# Mutating a nanobody against a Deinococcus STAS-like domain-containing protein

Target, a STAS-like domain-containing protein from Deinococcus: MEITKVSLVNIAKTSVCTSSEDGIRVYDTIITEFTKNHIVDLSFKDVKYVISAFLNAAIGQLYKDYSDTYLRERLALSHVNNEQLEILREVIANAKKYYTNMALYEEHRREILGDDDGED

Starting nanobody binder, numbered sequentially along its chain: DVQLQASGGGSVQAGGSLRLSCVASQNIENVDELGWYRQVPGSQRERVALIFNGLISYAGSVEGRFTISRDNAKNSIYLQMNNLKPEDSAVYYCRARGSGDYWGQGTQVTVSS

Modelled complex:
Amino acid sequence: MEITKVSLVNIAKTSVCTSSEDGIRVYDTIITEFTKNHIVDLSFKDVKYVISAFLNAAIGQLYKDYSDTYLRERLALSHVNNEQLEILREVIANAKKYYTNMALYEEHRREILGDDDGED
Amino acid sequence: DVQLQASGGGSVQAGGSLRLSCVASQNIENVDELGWYRQVPGSQRERVALIFNGLISYAGSVEGRFTISRDNAKNSIYLQMNNLKPEDSAVYYCRARGSGDYWGQGTQVTVSS
């Protein structure tokens, strides 16, 4: 299985990774490689700053449509420093919680048609 | 407490391979993070490879050469080290981090040129 190296700095076109829009471009690159049946090595090399909004857009979003097992086999992260790792831990934990709760809510809503009395 | 026993170190020529093993005294399936670190005397421990929240992370210096894996049935994690270089010489420690923070005793890896 082919491995594609994806540079955060190259895709975002900046070493200051703070824009959700730039994060979405990273996300789009990752899912494009997944459709080619490639493994993605996402490199944090030369990143000067990164915040949770960027990482949630780039990586957190993956948990909407991809399982832990899938991502473990298809996504690796490289050149991650300790500060970035702490942010990643929080972003990934929050994303898993968010998308699990959202899926549960949508399932419950479908089971109870017309349950939206919407008004309070 | 989790006890971690690291093994598999040794001496090897540059370009060679070694496989490190770390056996835990307790089930590691639900531990938050499992990883390998290394230390050269006089330096801080360096993160080499990590399994966290279903993802794997590698230090840039070992990218493409080292592979971390786990075997939950044997309560073990492994580090496959290929194309070894003299700068990979260090004591390698396994770590389990969750409600506690536990380290193995280390295993020496020496790569000669």

All structures and binding outcomes described here were computed rather than measured.

## F52→E

As a result of F52→E, predicted affinity was neither gained nor lost, and the starting design remained the current lead. In the binder's CDR2 loop, F52 had rested against L85, L88, R89 and I92 on a target helix. Glutamate kept only R89, with which it formed a salt bridge. Charge pairing may have offset the lost hydrophobic contact.

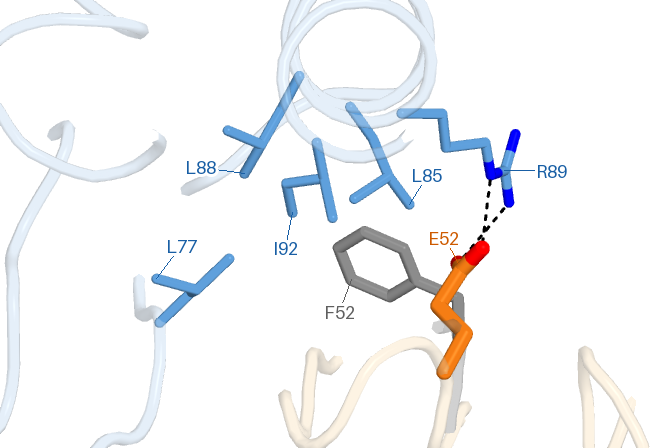
F52→E near target L85, L88, R89 and I92, with the old side chain gray, the new one orange and target residues blue. Only one of the repeated predictions is pictured each time, with dashes for its possible hydrogen bonds; the text counts only contacts that most of the models share.

## F52→Y

For the F52→Y variant, the computed strength of binding persisted, leaving the lead unchanged. Tyrosine adds a hydroxyl to the ring that had faced the target helix. The variant could not be placed reliably, so its contacts offered no explanation.

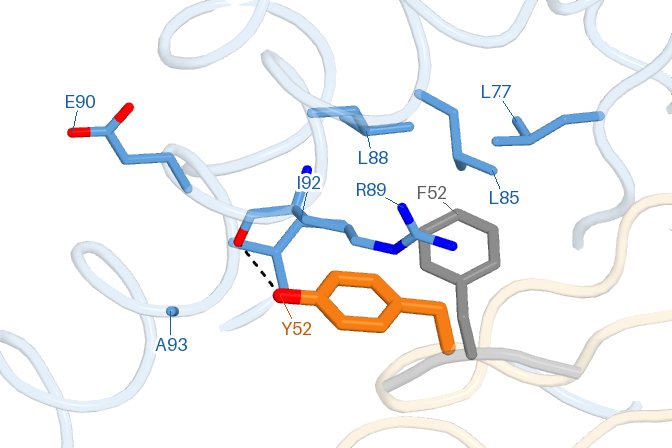
F52→Y beside target L85, L88, R89 and I92.

## E33→Y

In this binder, E33→Y reduced predicted binding and was not kept. The binder's E33, in CDR1, had lain against target R89 and formed a salt bridge with it. Tyrosine's position was uncertain, but a neutral ring cannot supply that charge pairing, a plausible reason for the decline.

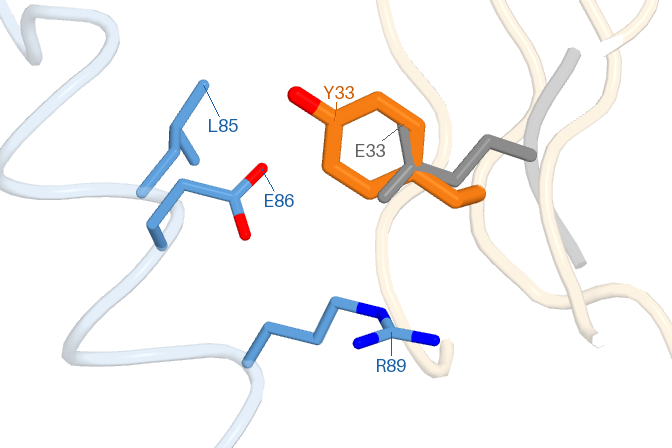
E33→Y with target L85, E86 and R89.

## F52→R

Per the model, binding after F52→R moved downward relative to the current lead, which stayed in place. No dependable structure emerged. Arginine would bring a positive charge to the target's hydrophobic L85, L88 and I92, and might also be repelled by its R89.

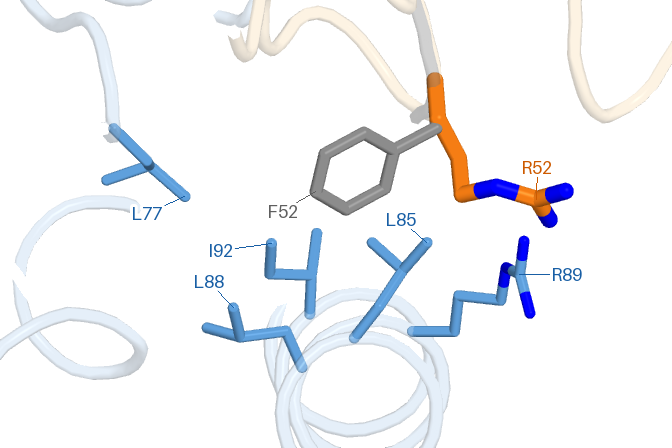
F52→R laid onto the earlier design's pose, near target L85, L88, R89 and I92.

## Y58→W

The Y58→W variant's predicted affinity was maintained, and the mutation was not adopted. The binder's Y58, in CDR2, had made a backbone hydrogen bond with L77 on a target strand. Tryptophan instead leaned on target S78, while binder L55 lost touch with target I92. The larger ring apparently rearranged contacts without a net benefit.

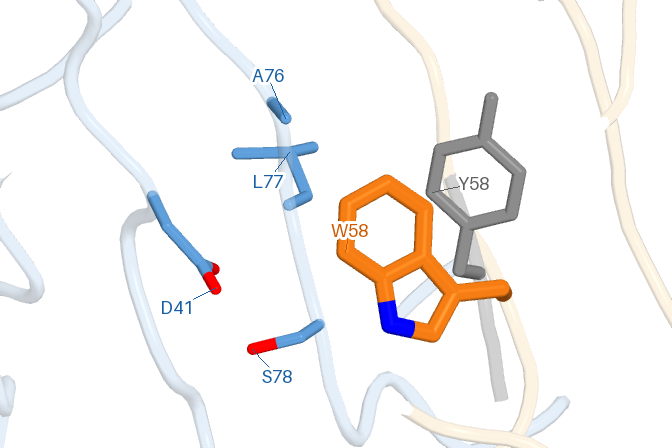
Y58→W beside target A76, L77 and S78.

## F52→L

As a result of F52→L, a great deal of predicted affinity was gained, and this variant became the current lead. Leucine contacted target R89 and I92, giving up phenylalanine's contacts with L85 and L88. The contacts alone did not explain so large a gain. A smaller, branched hydrophobic side chain may simply have fitted the helix more comfortably than a rigid ring.

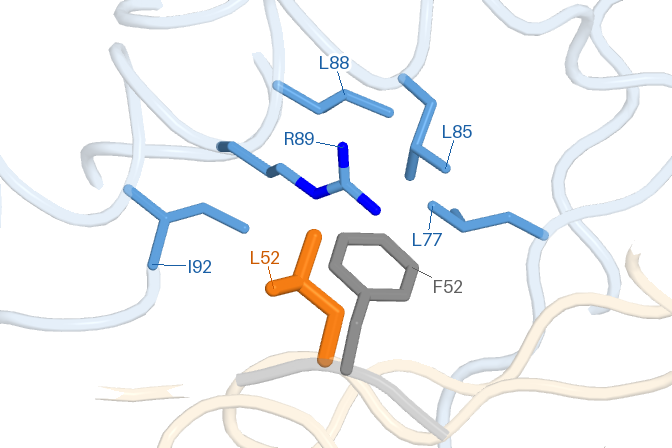
F52→L among target L85, L88, R89 and I92.

## R97→Y

For the R97→Y variant, modelled binding strength held steady, so the lead kept its arginine. The binder's R97, in CDR3, had lain against the like-charged target R89, whereas tyrosine made no lasting contact with the target. Relief from repulsion may have balanced the lost packing, or the position may have contributed little.

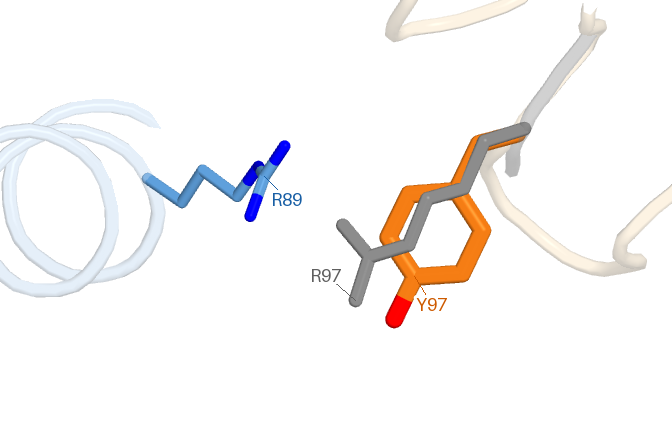
R97→Y with target R89.

## S57→R

In this binder, S57→R sharply reduced predicted binding and was discarded. The binder's S57, in CDR2, had only grazed target L77 and V80. The variant's placement was unreliable, but a long, charged side chain could have been hard to accommodate beside these hydrophobic residues.

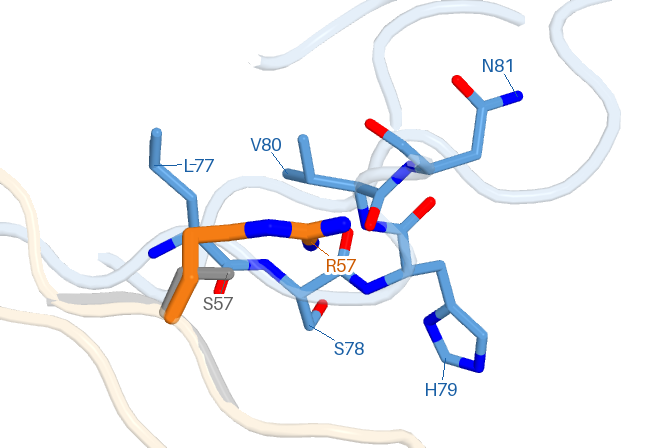
S57→R laid onto the earlier design's pose, near target L77, S78 and V80.

## L55→K

Per the model, binding after L55→K moved far downward from the current lead, which was retained. The binder's L55, in CDR2, had nestled among target L71, L75, L77 and I92, a hydrophobic patch formed by helices and a strand. Lysine's position was uncertain, but burying its charge there would probably be costly.

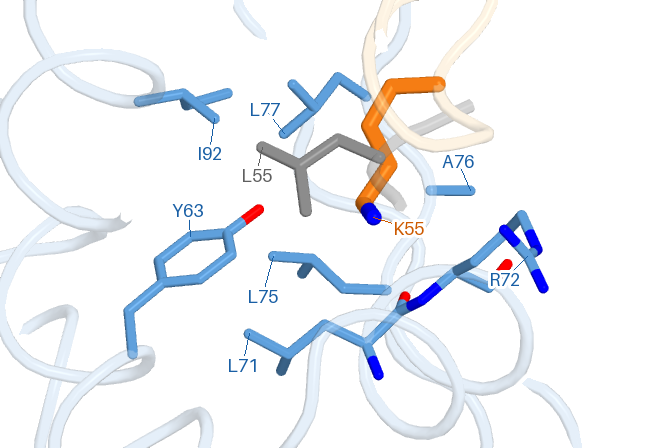
L55→K among target L71, L75, L77 and I92.

## L55→I

The L55→I variant's predicted affinity increased, making it the current lead, with L52 carried along. Isoleucine preserved the contacts with target L71, L75 and L77 and reached Y63 in place of I92. Elsewhere, binder E63 formed a salt bridge with target K5. Set against the lysine result, this suggested that the patch needed a hydrophobic group and suited isoleucine's branching better than leucine's.

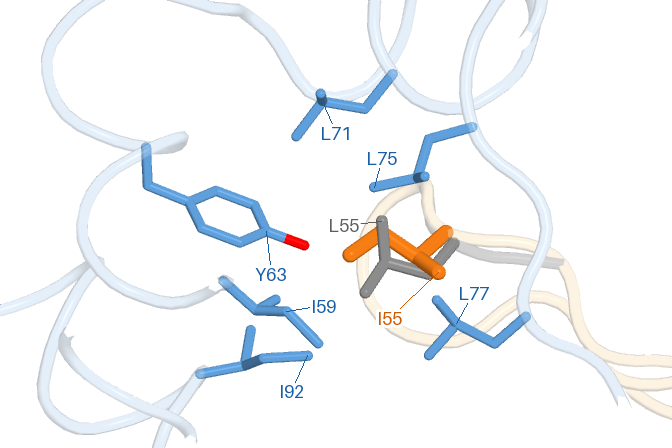
L55→I among target Y63, L71, L75, L77 and I92.

## G54→T

As a result of G54→T, much predicted affinity was lost, and the lead kept its glycine. The binder's G54, in CDR2, had lightly brushed target D68, L71 and R72. The variant gave no trustworthy structure. Glycine takes little room and permits backbone angles that threonine resists, and either property might have mattered.

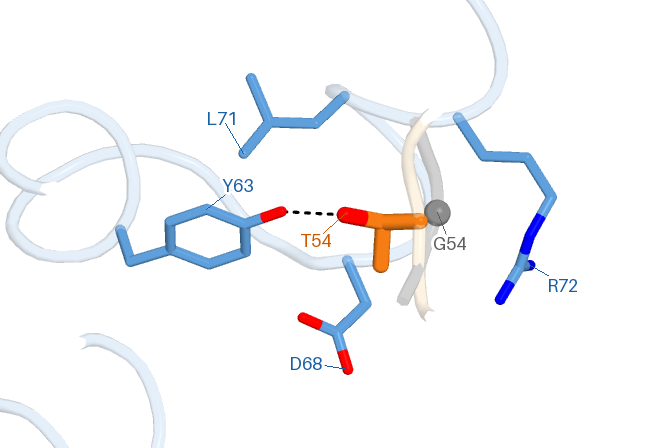
G54→T near target D68, L71 and R72.

## S57→G

For the S57→G variant, computed binding strength shrank greatly, and the lead was unchanged. Serine's light contact with target L77 and V80 hardly accounted for this, and the variant's pose was uncertain. Since both lengthening and removing the side chain were unfavorable, serine may have helped hold the binder's CDR2 in shape within a tight space.

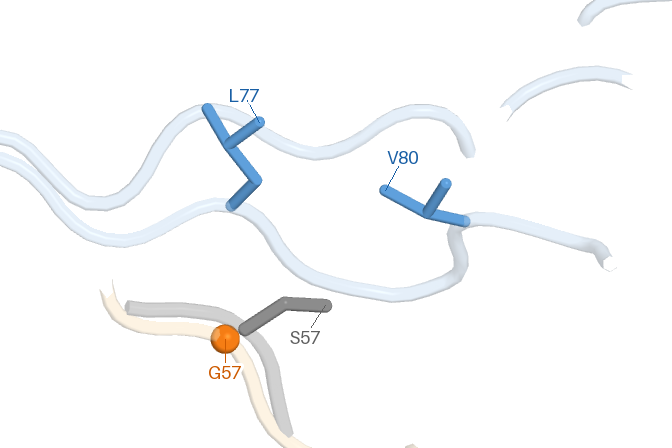
S57→G laid onto the earlier design's pose, beside target L77 and V80.

## N53→H

In this binder, N53→H boosted predicted binding and joined L52 and I55 in the current lead. Like asparagine, histidine at this CDR2 position lay against target I92 and K96 and hydrogen-bonded to K96. Its backbone hydrogen bond switched from target Y63 to R72, while the backbone of binder G54 gained bonds to target Y63 and D68. Binder I55 traded target Y63 and L71 for I92. The ring may have reseated the loop while preserving a polar partner for K96.

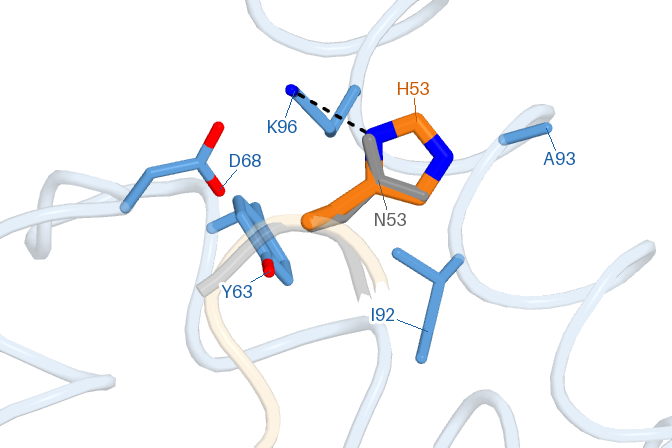
N53→H near target Y63, D68, I92 and K96.

## I51→D

Per the model, binding after I51→D moved upward, and the mutation was added to the current lead. The binder's I51, in CDR2, had rested against target R72. Aspartate kept that contact and added a salt bridge, the likeliest source of the gain. The loop also shifted: binder H53 and I55 returned to target Y63, while the backbone bonds gained with N53→H were lost.

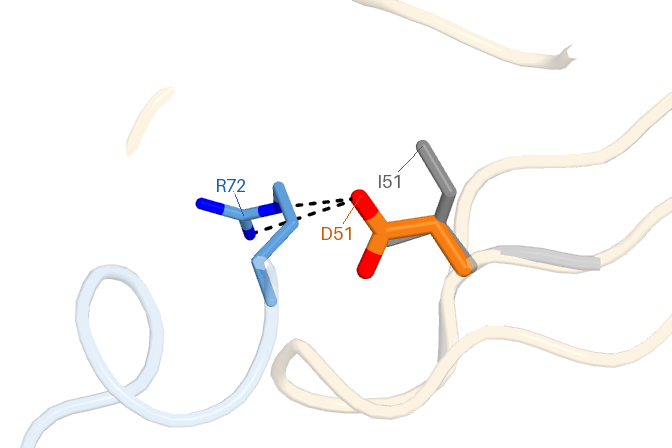
I51→D beside target R72.

## G54→D

The G54→D variant's predicted affinity decreased steeply, so the lead stood. Aspartate kept glycine's backbone hydrogen bond with target R72 and formed salt bridges with R72 and K96, but it pressed against the like-charged target D68. Binder H53 also lost its packing against Y63 and its hydrogen bond to K96. Repulsion may have contributed, although neutral threonine had also fared badly, pointing to a need for glycine's small size or backbone freedom.

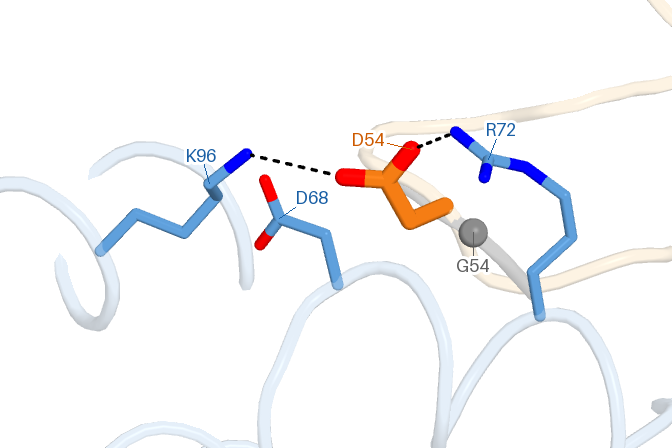
G54→D among target D68, R72 and K96.

## L50→E

As a result of L50→E, predicted affinity was lost, and the mutation was dropped. The binder's L50, in CDR2, had covered target L85. Glutamate instead formed a salt bridge with target R89, and binder S57 lost contact with target L77. Pairing with an arginine already served by binder E33 apparently did not repay the lost hydrophobic packing.

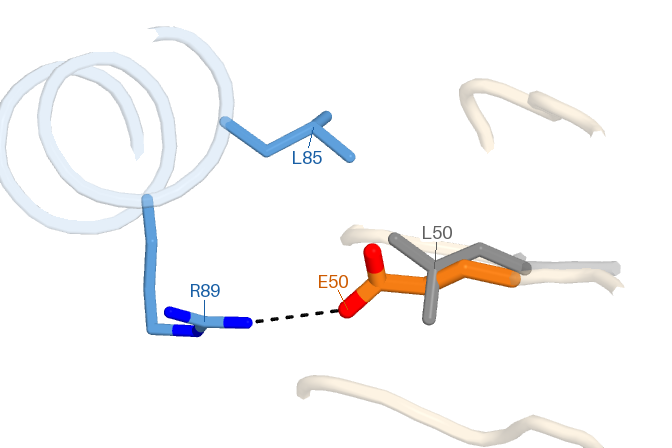
L50→E with target L85 and R89.

## L52→Y

For the L52→Y variant, modelled binding strength shrank, and leucine was retained. In the current lead, binder L52 had touched target L88, R89 and I92. Tyrosine kept R89 and I92 and hydrogen-bonded to the R89 backbone, but lost L88, while binder H53 lost its hydrogen bond to target K96. As with phenylalanine, a ring seemed to fit less well than leucine.

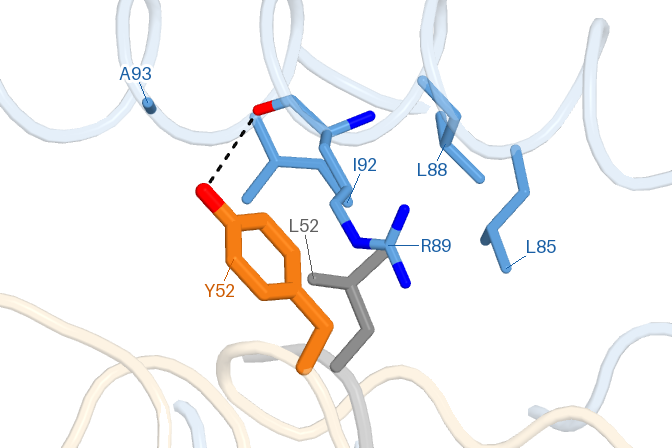
L52→Y beside target L85, L88, R89 and I92.

## What the predictions favored

The best design carried I51→D + F52→L + N53→H + L55→I, all in CDR2. It had a confidently modelled interface and was predicted to bind far better than the starting nanobody.

Final sequence: DVQLQASGGGSVQAGGSLRLSCVASQNIENVDELGWYRQVPGSQRERVALDLHGIISYAGSVEGRFTISRDNAKNSIYLQMNNLKPEDSAVYYCRARGSGDYWGQGTQVTVSS

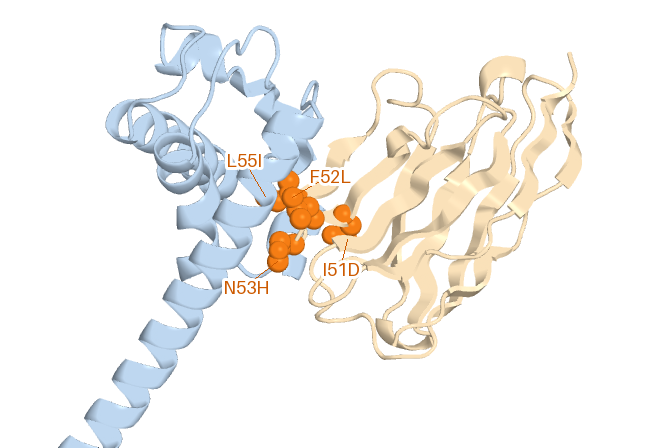
The final complex, with the target pale blue, the binder pale orange and side chains that differ from the start shown as orange spheres.

The predictions favored an interface carried mainly by CDR2, with aliphatic side chains on the target's hydrophobic surfaces: binder L50 on L85, L52 against L88, R89 and I92, and I55 against Y63, L75 and L77. Around this core they favored acidic partners for the target's arginines, D51 for R72 and E33 for R89, and a polar ring, H53, that could both pack against and hydrogen-bond to K96. Binder R47's hydrogen bonds to target V80 and N82, and I56's backbone bond to target L77, were present at both start and finish, though neither residue was mutated.

The modelled target also favored keeping glycine at binder position 54 and serine at 57, despite their modest contacts, whereas the substitutions tried at 58 and 97 made little difference. The predictions argued against charge at 50 or 55, arginine or aromatic rings at 52, and loss of the acid at 33. A new salt bridge was favored where it preserved existing packing, but not where it displaced a hydrophobic contact or replaced the loop's glycine.